Substitutions in a nanobody designed against UPF0235 protein BJI67_14490

The starting design was a 124-residue nanobody (VHH) directed at the UPF0235 protein BJI67_14490 from Acidihalobacter. All structures and outcomes here were computed rather than measured, and real binding may differ.

Target sequence: MDDATPDSSPCRRRGNDLLLAVRVQPRASRAKLGEVTNGRLRIYLSAPPTDGQANAQLIELVAKAFGTAKTRVQLLRGGQSRDKDLLIGAPTRLPSSLSDTAE

Starting nanobody: QVQLQESGGGLVQPGGSLRLSCAASGRTFSGYAMGWFRQAPGKGREFVASIIWSFGLTDYTDSVKGRFTISRDNAKNTMYLQMNNLKPEDTATYYCARGGPGKEVRLAANYDHWGQGTQVTVSS

Folding the sequences together gives this model.
């Protein structure tokens, strides 16, 4: 079977947690979730691209968007990269950009 | 439009079990959260459990963790609540509900469709 990540989906279930692939865009005017492109959710951050501040802002934004505590959001890969993989523990919602919306 | 029908309530002794069902008619629940809420006499409506339909992700209020299990059957368009080790404090009318995508699952205000309720009584 294909051992690559899902082509179009940035998000996979892992038990009651989610794995989330993101692409960070630093130096934005404000922090926000963007659109999905190339299998990654674009996340705009206002912090400089230094790992300490940008990574902290990323964790806080993702925790809020998915309705979980900051301590349940873990950076698994990409500490020094714009392409990052996160583990999101016990989320209580999905952001609308990731929801499979019924019409 | 979607309509929700609960069933499976009843009278049970402490320590007993019940399984509630919530059958839905109409469109599928993909993208929605489904929830169970309960209301005891003289009290407000309390969150019990939820499932985010597309991923099967669950959430529970602390008092029911380890005792209650929410689940779904896509083919039957039905949600379930398995309630084990029931206590007198679980006595309430239980409601199933559907909430919109992207909304916090614990807040009753985020649910736009509700069933009529089914009574669960745990009598010592």
């Amino acid at each position: 079977m294909d051992d690559a990540t899902p082509d179009s989906s940035p998000c996979r279930r892992r038990g009651n947690d989610l794995l989330l692939a993101v692409r960070v865009q630093p130096r934005a005017s404000r922090a926000k979730l963007g659109e999905v492109t190339n299998g990654r959710l674009r996340i705009y951050l206002s912090a400089p691209p230094t790992d300490g501040q940008a990574n902290a802002q990323l964790i806080e934004l993702v925790a809020k968007a998915f309705g979980t505590a900051k301590t349940r959001v873990q950076l698994l890969r990409g500490g020094q990269s714009r392409d990052k993989d996160l583990l999101i523990g016990a989320p209580t919602r999905l952001p609308s950009s990731l929801s499979d919306t019924a019409e | 439009q979607v309509q929700l029908q609960e069933s499976g309530g009843g009278l049970v002794q402490p320590g007993g079990s019940l399984r509630l069902s919530c059958a839905a008619s109409g469109r599928t629940f993909s993208g929605y959260a489904m929830g169970w809420f309960r209301q005891a006499p003289g009290k407000g409506r309390e969150f019990v459990a939820s499932i985010i339909w597309s991923f099967g992700l669950t959430d529970y209020t602390d008092s029911v963790k380890g005792r209650f299990t929410i689940s779904r059957d896509n083919a039957k368009n039905t949600m379930y609540l398995q309630m084990n080790n029931l206590k007198p404090e679980d006595t309430a009318t239980y409601y199933c509900a559907r909430g919109g995508p992207g909304k916090e699952v614990r807040l009753a205000a985020n649910y736009d469709h509700w069933g009529q309720g089914t009574q669960v009584t745990v009598s010592s």

Numbering runs sequentially along each chain, without an antibody scheme. The nanobody sat across two stretches of the target. In CDR2, Phe55, Leu57 and Thr58 met the strands and loop spanning target Cys11 to Leu18, while Ile52 lay against target Arg93 and Leu94 in a loop near the C-terminus. CDR3 reached that loop through Glu104 and Val105, and Arg27 in CDR1 formed a salt bridge with target Glu103. Each trial modified the best design so far, called the parent.

Trial 1. Phe55→Leu in CDR2 was combined with Pro101→Gly and Glu104→Asn in CDR3. Phe55 had packed against target Cys11, Leu18 and Leu94, with a backbone hydrogen bond to Arg13. Pro101 had grazed target Ser96 and Ser99, and Glu104 had a hydrogen bond to target Thr92 and a salt bridge to Arg93. The set appeared detrimental to predicted binding, so the parent stayed. No reliable pose emerged, and the loss could not be assigned to any one substitution.

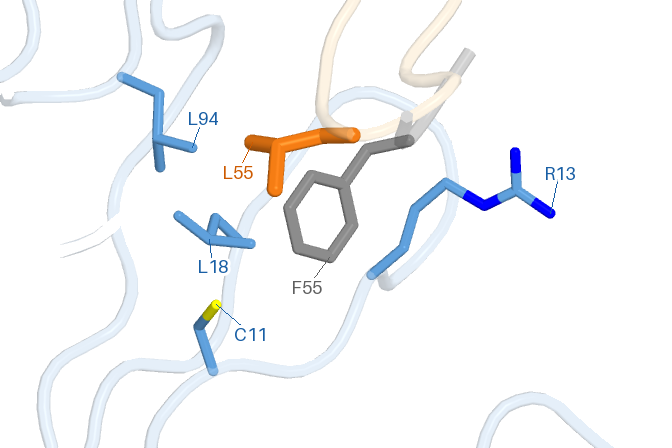
Phe55→Leu near target Cys11, Arg13, Leu18 and Leu94, with the old side chain gray, the new one orange and target residues blue. In every panel, a dashed line is a polar contact in that particular model; some don't hold up in repeat predictions, and the text doesn't count them.

Trial 2. Leu57→Ile altered a CDR2 residue resting on target Arg13, Asn16 and Leu18. For predicted binding, it was detrimental and was dropped. The variant could not be placed with confidence. Isoleucine branches closer to the backbone than leucine, which may have fitted poorly in this parent.

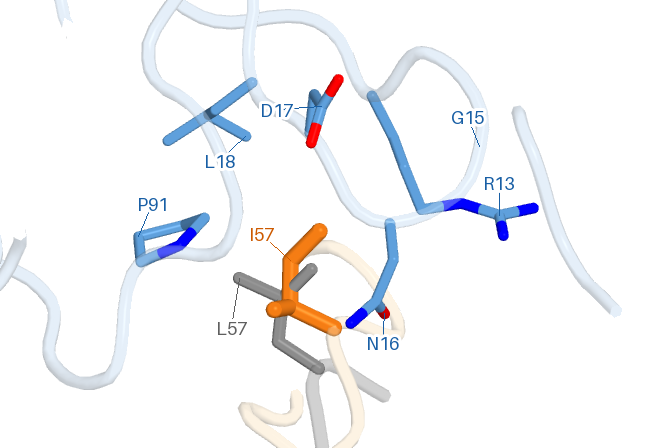
Leu57→Ile beside target Arg13, Asn16, Leu18 and Pro91.

Trial 3. Ile52→Phe enlarged the CDR2 side chain lying on target Arg93 and Leu94. Predicted affinity was higher than the parent's, and this variant became the new parent. Phe52 kept both contacts and added target Thr92, probably because a broad ring covered more of the loop. Elsewhere, binder Tyr32 gained packing against target Thr101, binder Leu57 against target Asp17, and binder Glu104 against target Thr92, suggesting a closer fit overall.

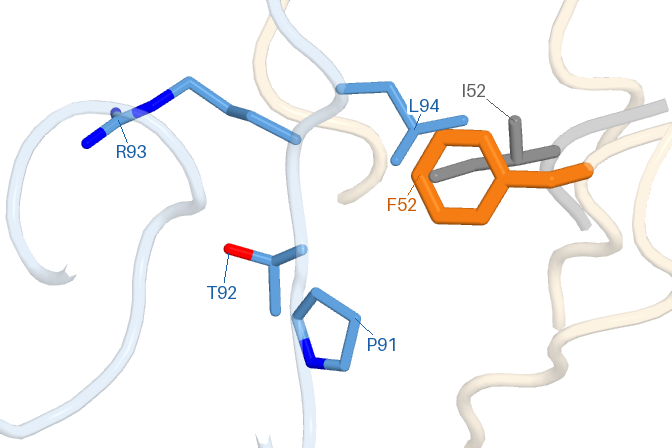
Ile52→Phe beside target Pro91, Thr92, Arg93 and Leu94.

Trial 4. Ser30→Asp, Leu57→Arg and Arg106→Ile changed one residue in each CDR. Ser30 had hydrogen-bonded to target Asp100 and Thr101, Leu57 had rested on target Arg13, Asn16, Asp17 and Leu18, and Arg106 had brushed target Thr92. This binder was predicted to underperform the parent by a wide margin and was discarded. It had no dependable pose. Charge repulsion was plausible at two sites, with Asp30 near target Asp100 and Arg57 near target Arg13.

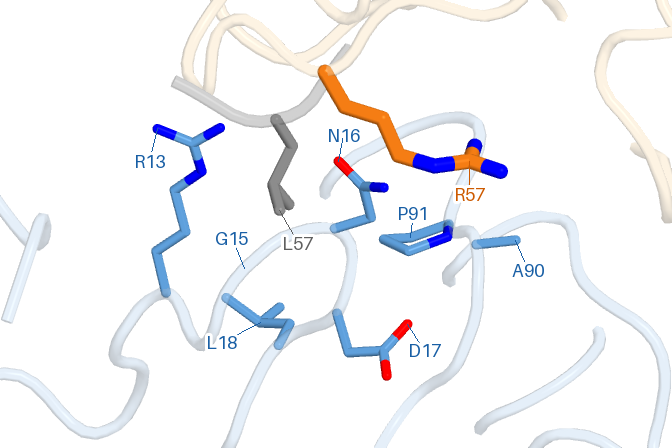
Leu57→Arg near target Arg13, Asn16, Asp17 and Leu18.

Trial 5. Gly31→Asn in CDR1 came with Gly102→Lys and Val105→Ser in CDR3. Gly31 had skimmed target Ser99 to Thr101. Gly102 had shared a backbone-to-backbone hydrogen bond with target Leu94, and Val105 had one with target Thr92, against which it also packed. Together these substitutions strongly disfavored binding in the model and were not kept. The placement was uncertain, but adding side chains at two glycines and removing valine's nonpolar surface could have disturbed the close backbone pairing.

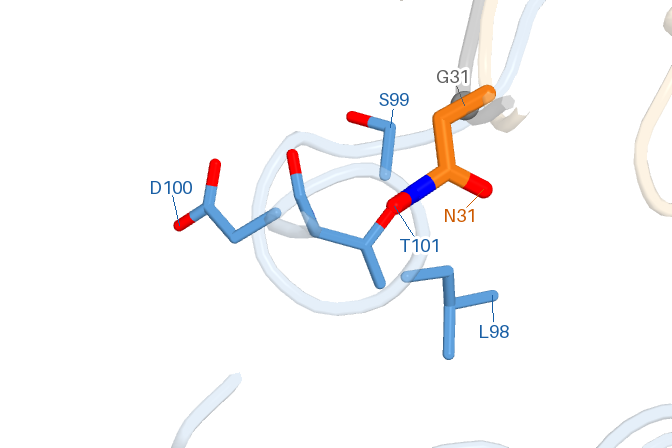
Gly31→Asn near target Ser99, Asp100 and Thr101.

Trial 6. Phe55→Gly removed the ring that covered target Cys11, Leu18 and Leu94. It was joined by Leu107→Pro and Ala109→Glu, at CDR3 positions without lasting target contact. Predicted binding suffered badly, and the parent was retained. No credible pose was found. Glycine would have left the hydrophobic patch uncovered, although either CDR3 change might also have altered that loop's shape.

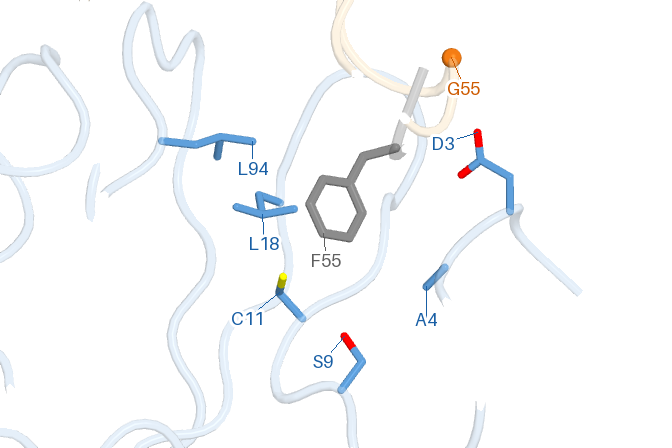
Phe55→Gly, laid onto the parent's pose, near target Cys11, Leu18 and Leu94.

Trial 7. Ser54→Pro changed a CDR2 residue that had only light contact with target Asp100. It appeared highly detrimental to predicted binding and was rejected. The complex was not confidently modelled. Losing so faint a contact hardly explained the result. More likely, proline's restricted backbone and missing amide hydrogen distorted the turn that presented binder residues 52, 55 and 57.

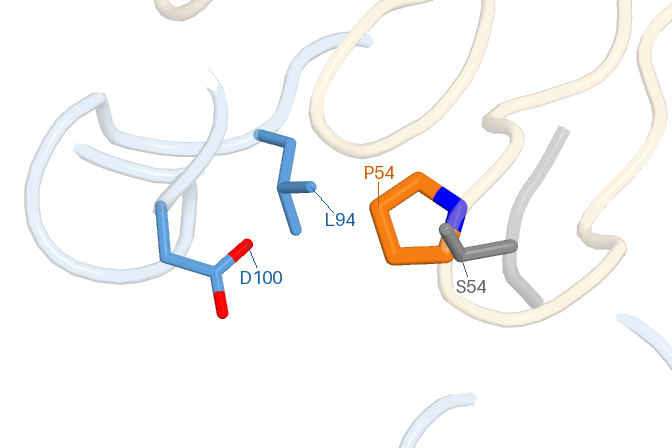
Ser54→Pro near target Leu94 and Asp100.

Trial 8. Ser54→Tyr, Phe55→Glu and Thr58→Gln all fell in CDR2. Ser54 had grazed target Asp100, Phe55 had covered target Cys11, Leu18 and Leu94, and Thr58 had made two hydrogen bonds with target Asn16, one involving backbone. For modelled binding, the combination was very detrimental, leaving the parent in place. No trustworthy pose resulted. A carboxylate on the hydrophobic patch was one likely cost, and the longer glutamine may have missed the geometry that threonine offered target Asn16.

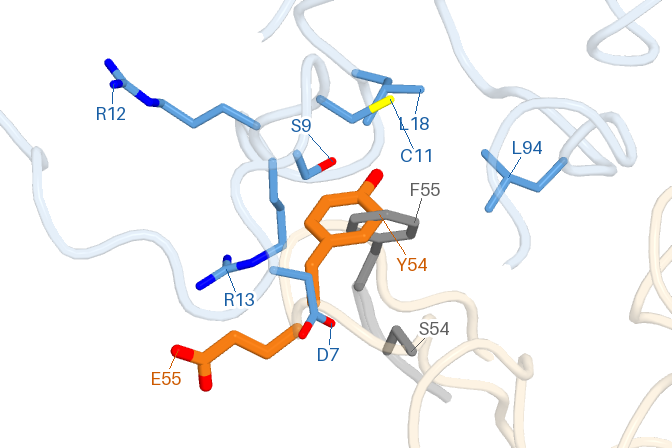
Phe55→Glu and Ser54→Tyr near target Cys11, Arg13, Leu18 and Leu94.

Trial 9. Ser30→Arg, Gly56→Ser and Gly102→Ile were made together. Ser30 had bonded to target Asp100 and Thr101, Gly56 in CDR2 had brushed target Arg13 and Asn16, and Gly102 had paired with the backbone of target Leu94. Predicted affinity was far lower than the parent's, and the variant was set aside without a reliable pose. As in trial 5, a large side chain at binder position 102 may have crowded the target loop, but neither trial tested that alone.

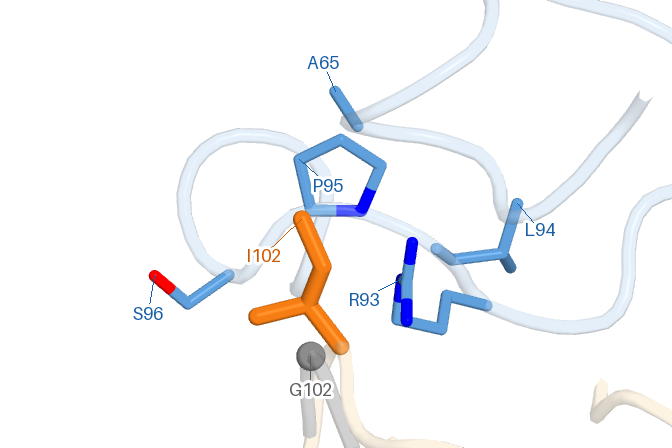
Gly102→Ile, laid onto the parent's pose, near target Arg93, Leu94 and Pro95.

Trial 10. Phe55→Leu was tried by itself, now with Phe52 present, replacing the ring on target Cys11, Leu18 and Leu94. This binder was predicted to outperform the parent and replaced it. Leu55 kept the backbone hydrogen bond to target Arg13 but no longer packed steadily on those three residues, so the contacts did not explain the gain. A smaller hydrophobic side chain may have let CDR2 settle more comfortably.

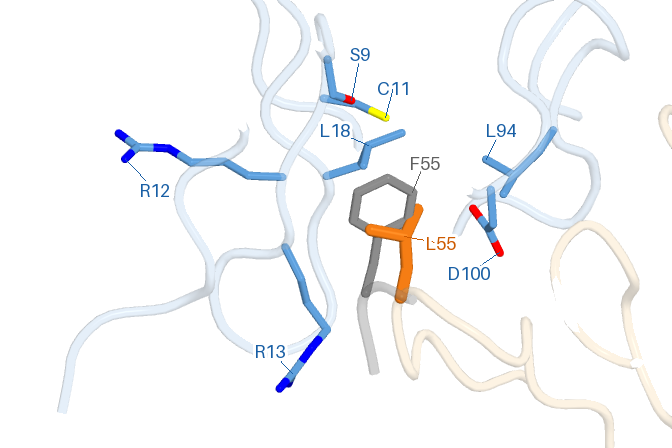
Phe55→Leu near target Cys11, Arg12, Arg13, Leu18 and Leu94.

Trial 11. Ser30→Ala was combined with Leu55→Lys and Asp59→Glu in CDR2. In this parent, Ser30 only skimmed target Asp100 and Thr101, Leu55 had its backbone bond to target Arg13, and Asp59 grazed target Thr92. The substitutions strongly disfavored predicted binding and were dropped. The pose was unresolved. Lys55 was a reasonable suspect, since it brought positive charge to a hydrophobic patch bordered by target Arg12 and Arg13.

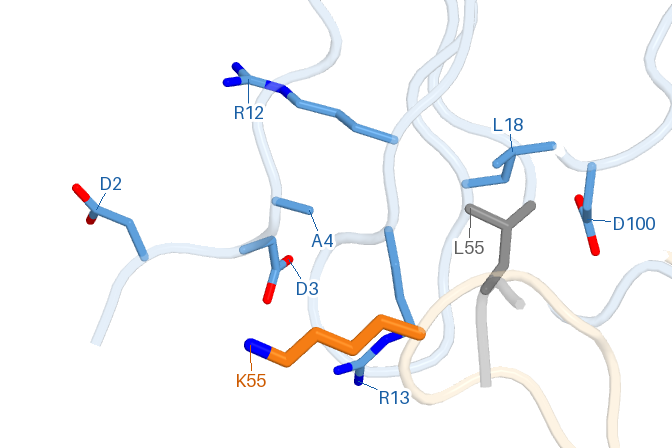
Leu55→Lys, laid onto the parent's pose, near target Arg12, Arg13 and Leu18.

Trial 12. Leu55→Phe restored the ring at the position bonded to target Arg13, alongside Gly99→His and Leu107→Val at CDR3 sites with no persistent target contact. Computed binding suffered severely, and the parent stood. No convincing pose emerged. Phe55 had supported a pose in earlier designs, so the CDR3 changes probably contributed, perhaps through histidine's bulk at the base of the loop.

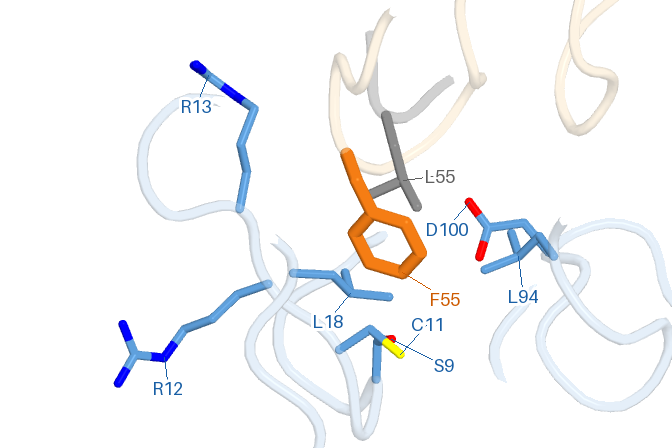
Leu55→Phe near target Cys11, Arg13, Leu18 and Leu94.

Trial 13. Leu55→Phe was next paired with Leu107→Pro and Ala109→Glu. Of the three old residues, only Leu55 had a steady contact, its bond to target Arg13. The set appeared detrimental to predicted binding and was not adopted. Phe55 nevertheless regained its packing on target Cys11, Leu18 and Leu94, and binder Glu104 packed against target Arg93, while Pro107 and Glu109 made no lasting contact. Extra contacts thus did not guarantee a better design. This variant differed from that of trial 6 only in having Phe55 instead of Gly55, which implicated glycine in that earlier loss of the pose.

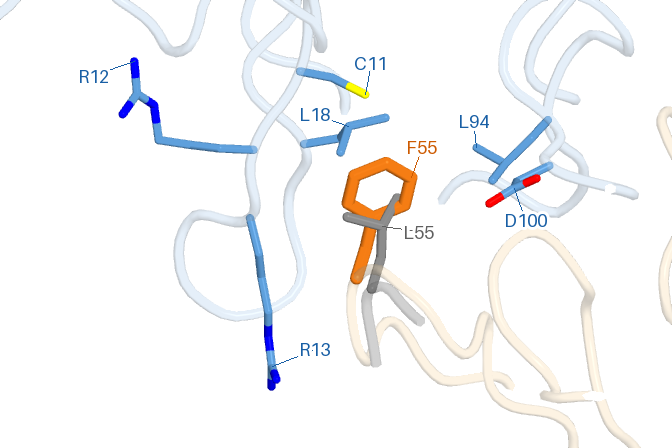
Leu55→Phe beside target Cys11, Arg13, Leu18 and Leu94.

Trial 14. Leu57→Ile came with Glu104→Asn and Leu107→Asp. Leu57 had lain on target Arg13, Asn16, Asp17 and Leu18, Glu104 had hydrogen-bonded to target Thr92, and Leu107 had no steady contact. For predicted binding, the trio was beneficial and was carried forward. Ile57 exchanged target Asp17 for Pro91, thereby touching both stretches of the site. Asn104 kept the bond to target Thr92, Asp107 stayed clear of the target, and binder Leu55 gained packing on target Leu94. No substitution could take sole credit, but the contrast with trial 2 suggested that the value of Ile57 depended on the surrounding sequence.

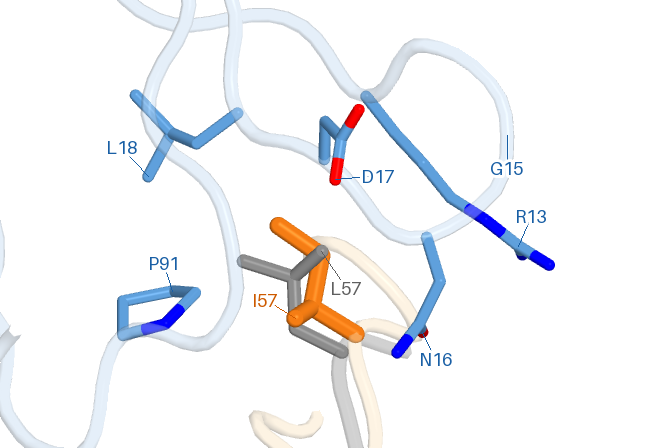
Leu57→Ile beside target Arg13, Asn16, Leu18 and Pro91.

Trial 15. Pro101→Gly, Ala109→Glu and Asp112→Ala all lay in CDR3. Pro101 had lightly touched target Ser99 and Thr101, while the other two had no regular target contact. Predicted affinity was much lower than the parent's, so none was kept. The variant lacked a dependable pose, and the few contacts at stake did not explain why. A change in the shape or flexibility of CDR3 was possible.

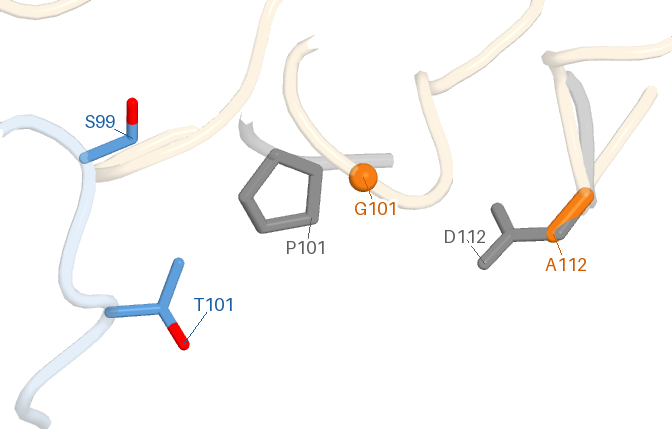
Pro101→Gly and Asp112→Ala, laid onto the parent's pose, with target Ser99 and Thr101.

Trial 16. Phe29→Ser in CDR1 was combined with Gly99→Pro and Pro101→Gly in CDR3. Neither Phe29 nor Gly99 had steadily touched the target, and Pro101 had grazed target Ser99 and Thr101. This binder was predicted to outperform the parent by a large margin and took its place. Ser29 packed against target Ala102, Pro99 made no stable contact, and Gly101 brushed target Ser99. Binder Tyr32 gained a hydrogen bond to the backbone of target Leu94 and packing on target Leu94 and Ser99, while binder Leu55 and Gly102 lost their contacts with that leucine. Moving the proline may have reshaped CDR3 and made room for Tyr32, though the smaller residue 29 could equally have repositioned CDR1.

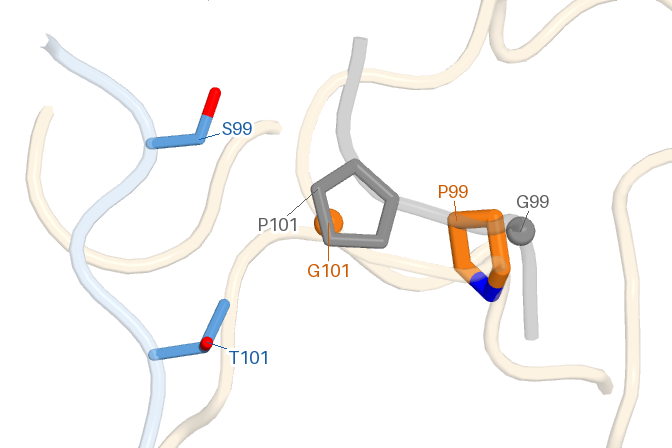
Pro101→Gly and Gly99→Pro, with target Ser99 and Thr101.

Trial 17. Gly31→Arg, Leu55→Ala and Asn104→Ser changed all three CDRs. Gly31 had skimmed target Thr101, Leu55 now packed on target Cys11, Arg12 and Leu18, and Asn104 both hydrogen-bonded to and packed against target Thr92. The substitutions strongly disfavored binding in the model and were discarded. No confident placement was obtained. Shortening two contacting side chains probably weakened both halves of the interface, and arginine may have been too large for position 31.

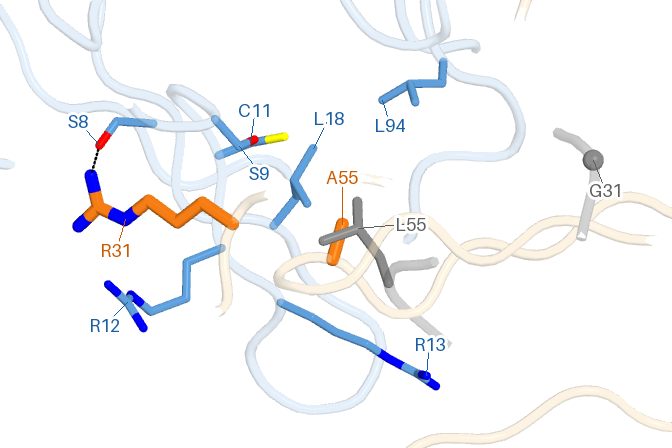
Leu55→Ala and Gly31→Arg, with target Cys11, Arg12, Leu18 and Leu94.

The best design was the one from trial 16, with a confidently modelled interface and far better predicted binding than the start. It carried Phe29→Ser, Ile52→Phe, Phe55→Leu, Leu57→Ile, Gly99→Pro, Pro101→Gly, Glu104→Asn and Leu107→Asp.

Final nanobody: QVQLQESGGGLVQPGGSLRLSCAASGRTSSGYAMGWFRQAPGKGREFVASIFWSLGITDYTDSVKGRFTISRDNAKNTMYLQMNNLKPEDTATYYCARPGGGKNVRDAANYDHWGQGTQVTVSS

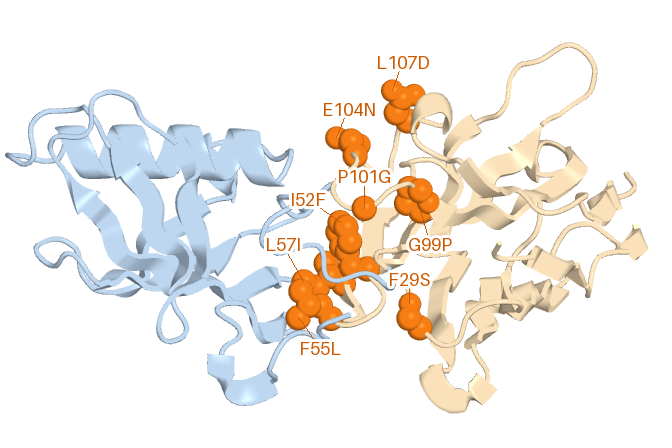
The final complex, with the target pale blue, the binder pale orange and the side chains that differ from the start as orange spheres.

On the target's N-terminal strands, the predictions favored medium-sized hydrophobic side chains: binder Leu55 on target Cys11, Arg12 and Leu18, and binder Ile57 on target Arg13, Asn16, Leu18 and Pro91. Beside them, binder Thr58 supplied hydrogen bonds to target Asn16.

On the C-terminal loop, they favored aromatic cover and neutral hydrogen bonding. Binder Phe52 spanned target Pro91 to Leu94, and binder Tyr32 met target Leu94 and Ser99. Binder Asn104, Val105 and Arg106 gathered around target Thr92, the first two hydrogen-bonding to it, while binder Gly102 made backbone hydrogen bonds with target Arg93 and Ser99. Small Ser29 in CDR1 reached target Ala102.

The predictions argued against proline at binder position 54 and glycine at 55. Less certainly, because these came only in combinations, they disfavored alanine at 55, charges at 55 or 57, and large side chains replacing Gly31 or Gly102. Context mattered as well: all the substitutions from trials 1 and 2 ended up in the best design, so one poor prediction was not enough to rule a residue out.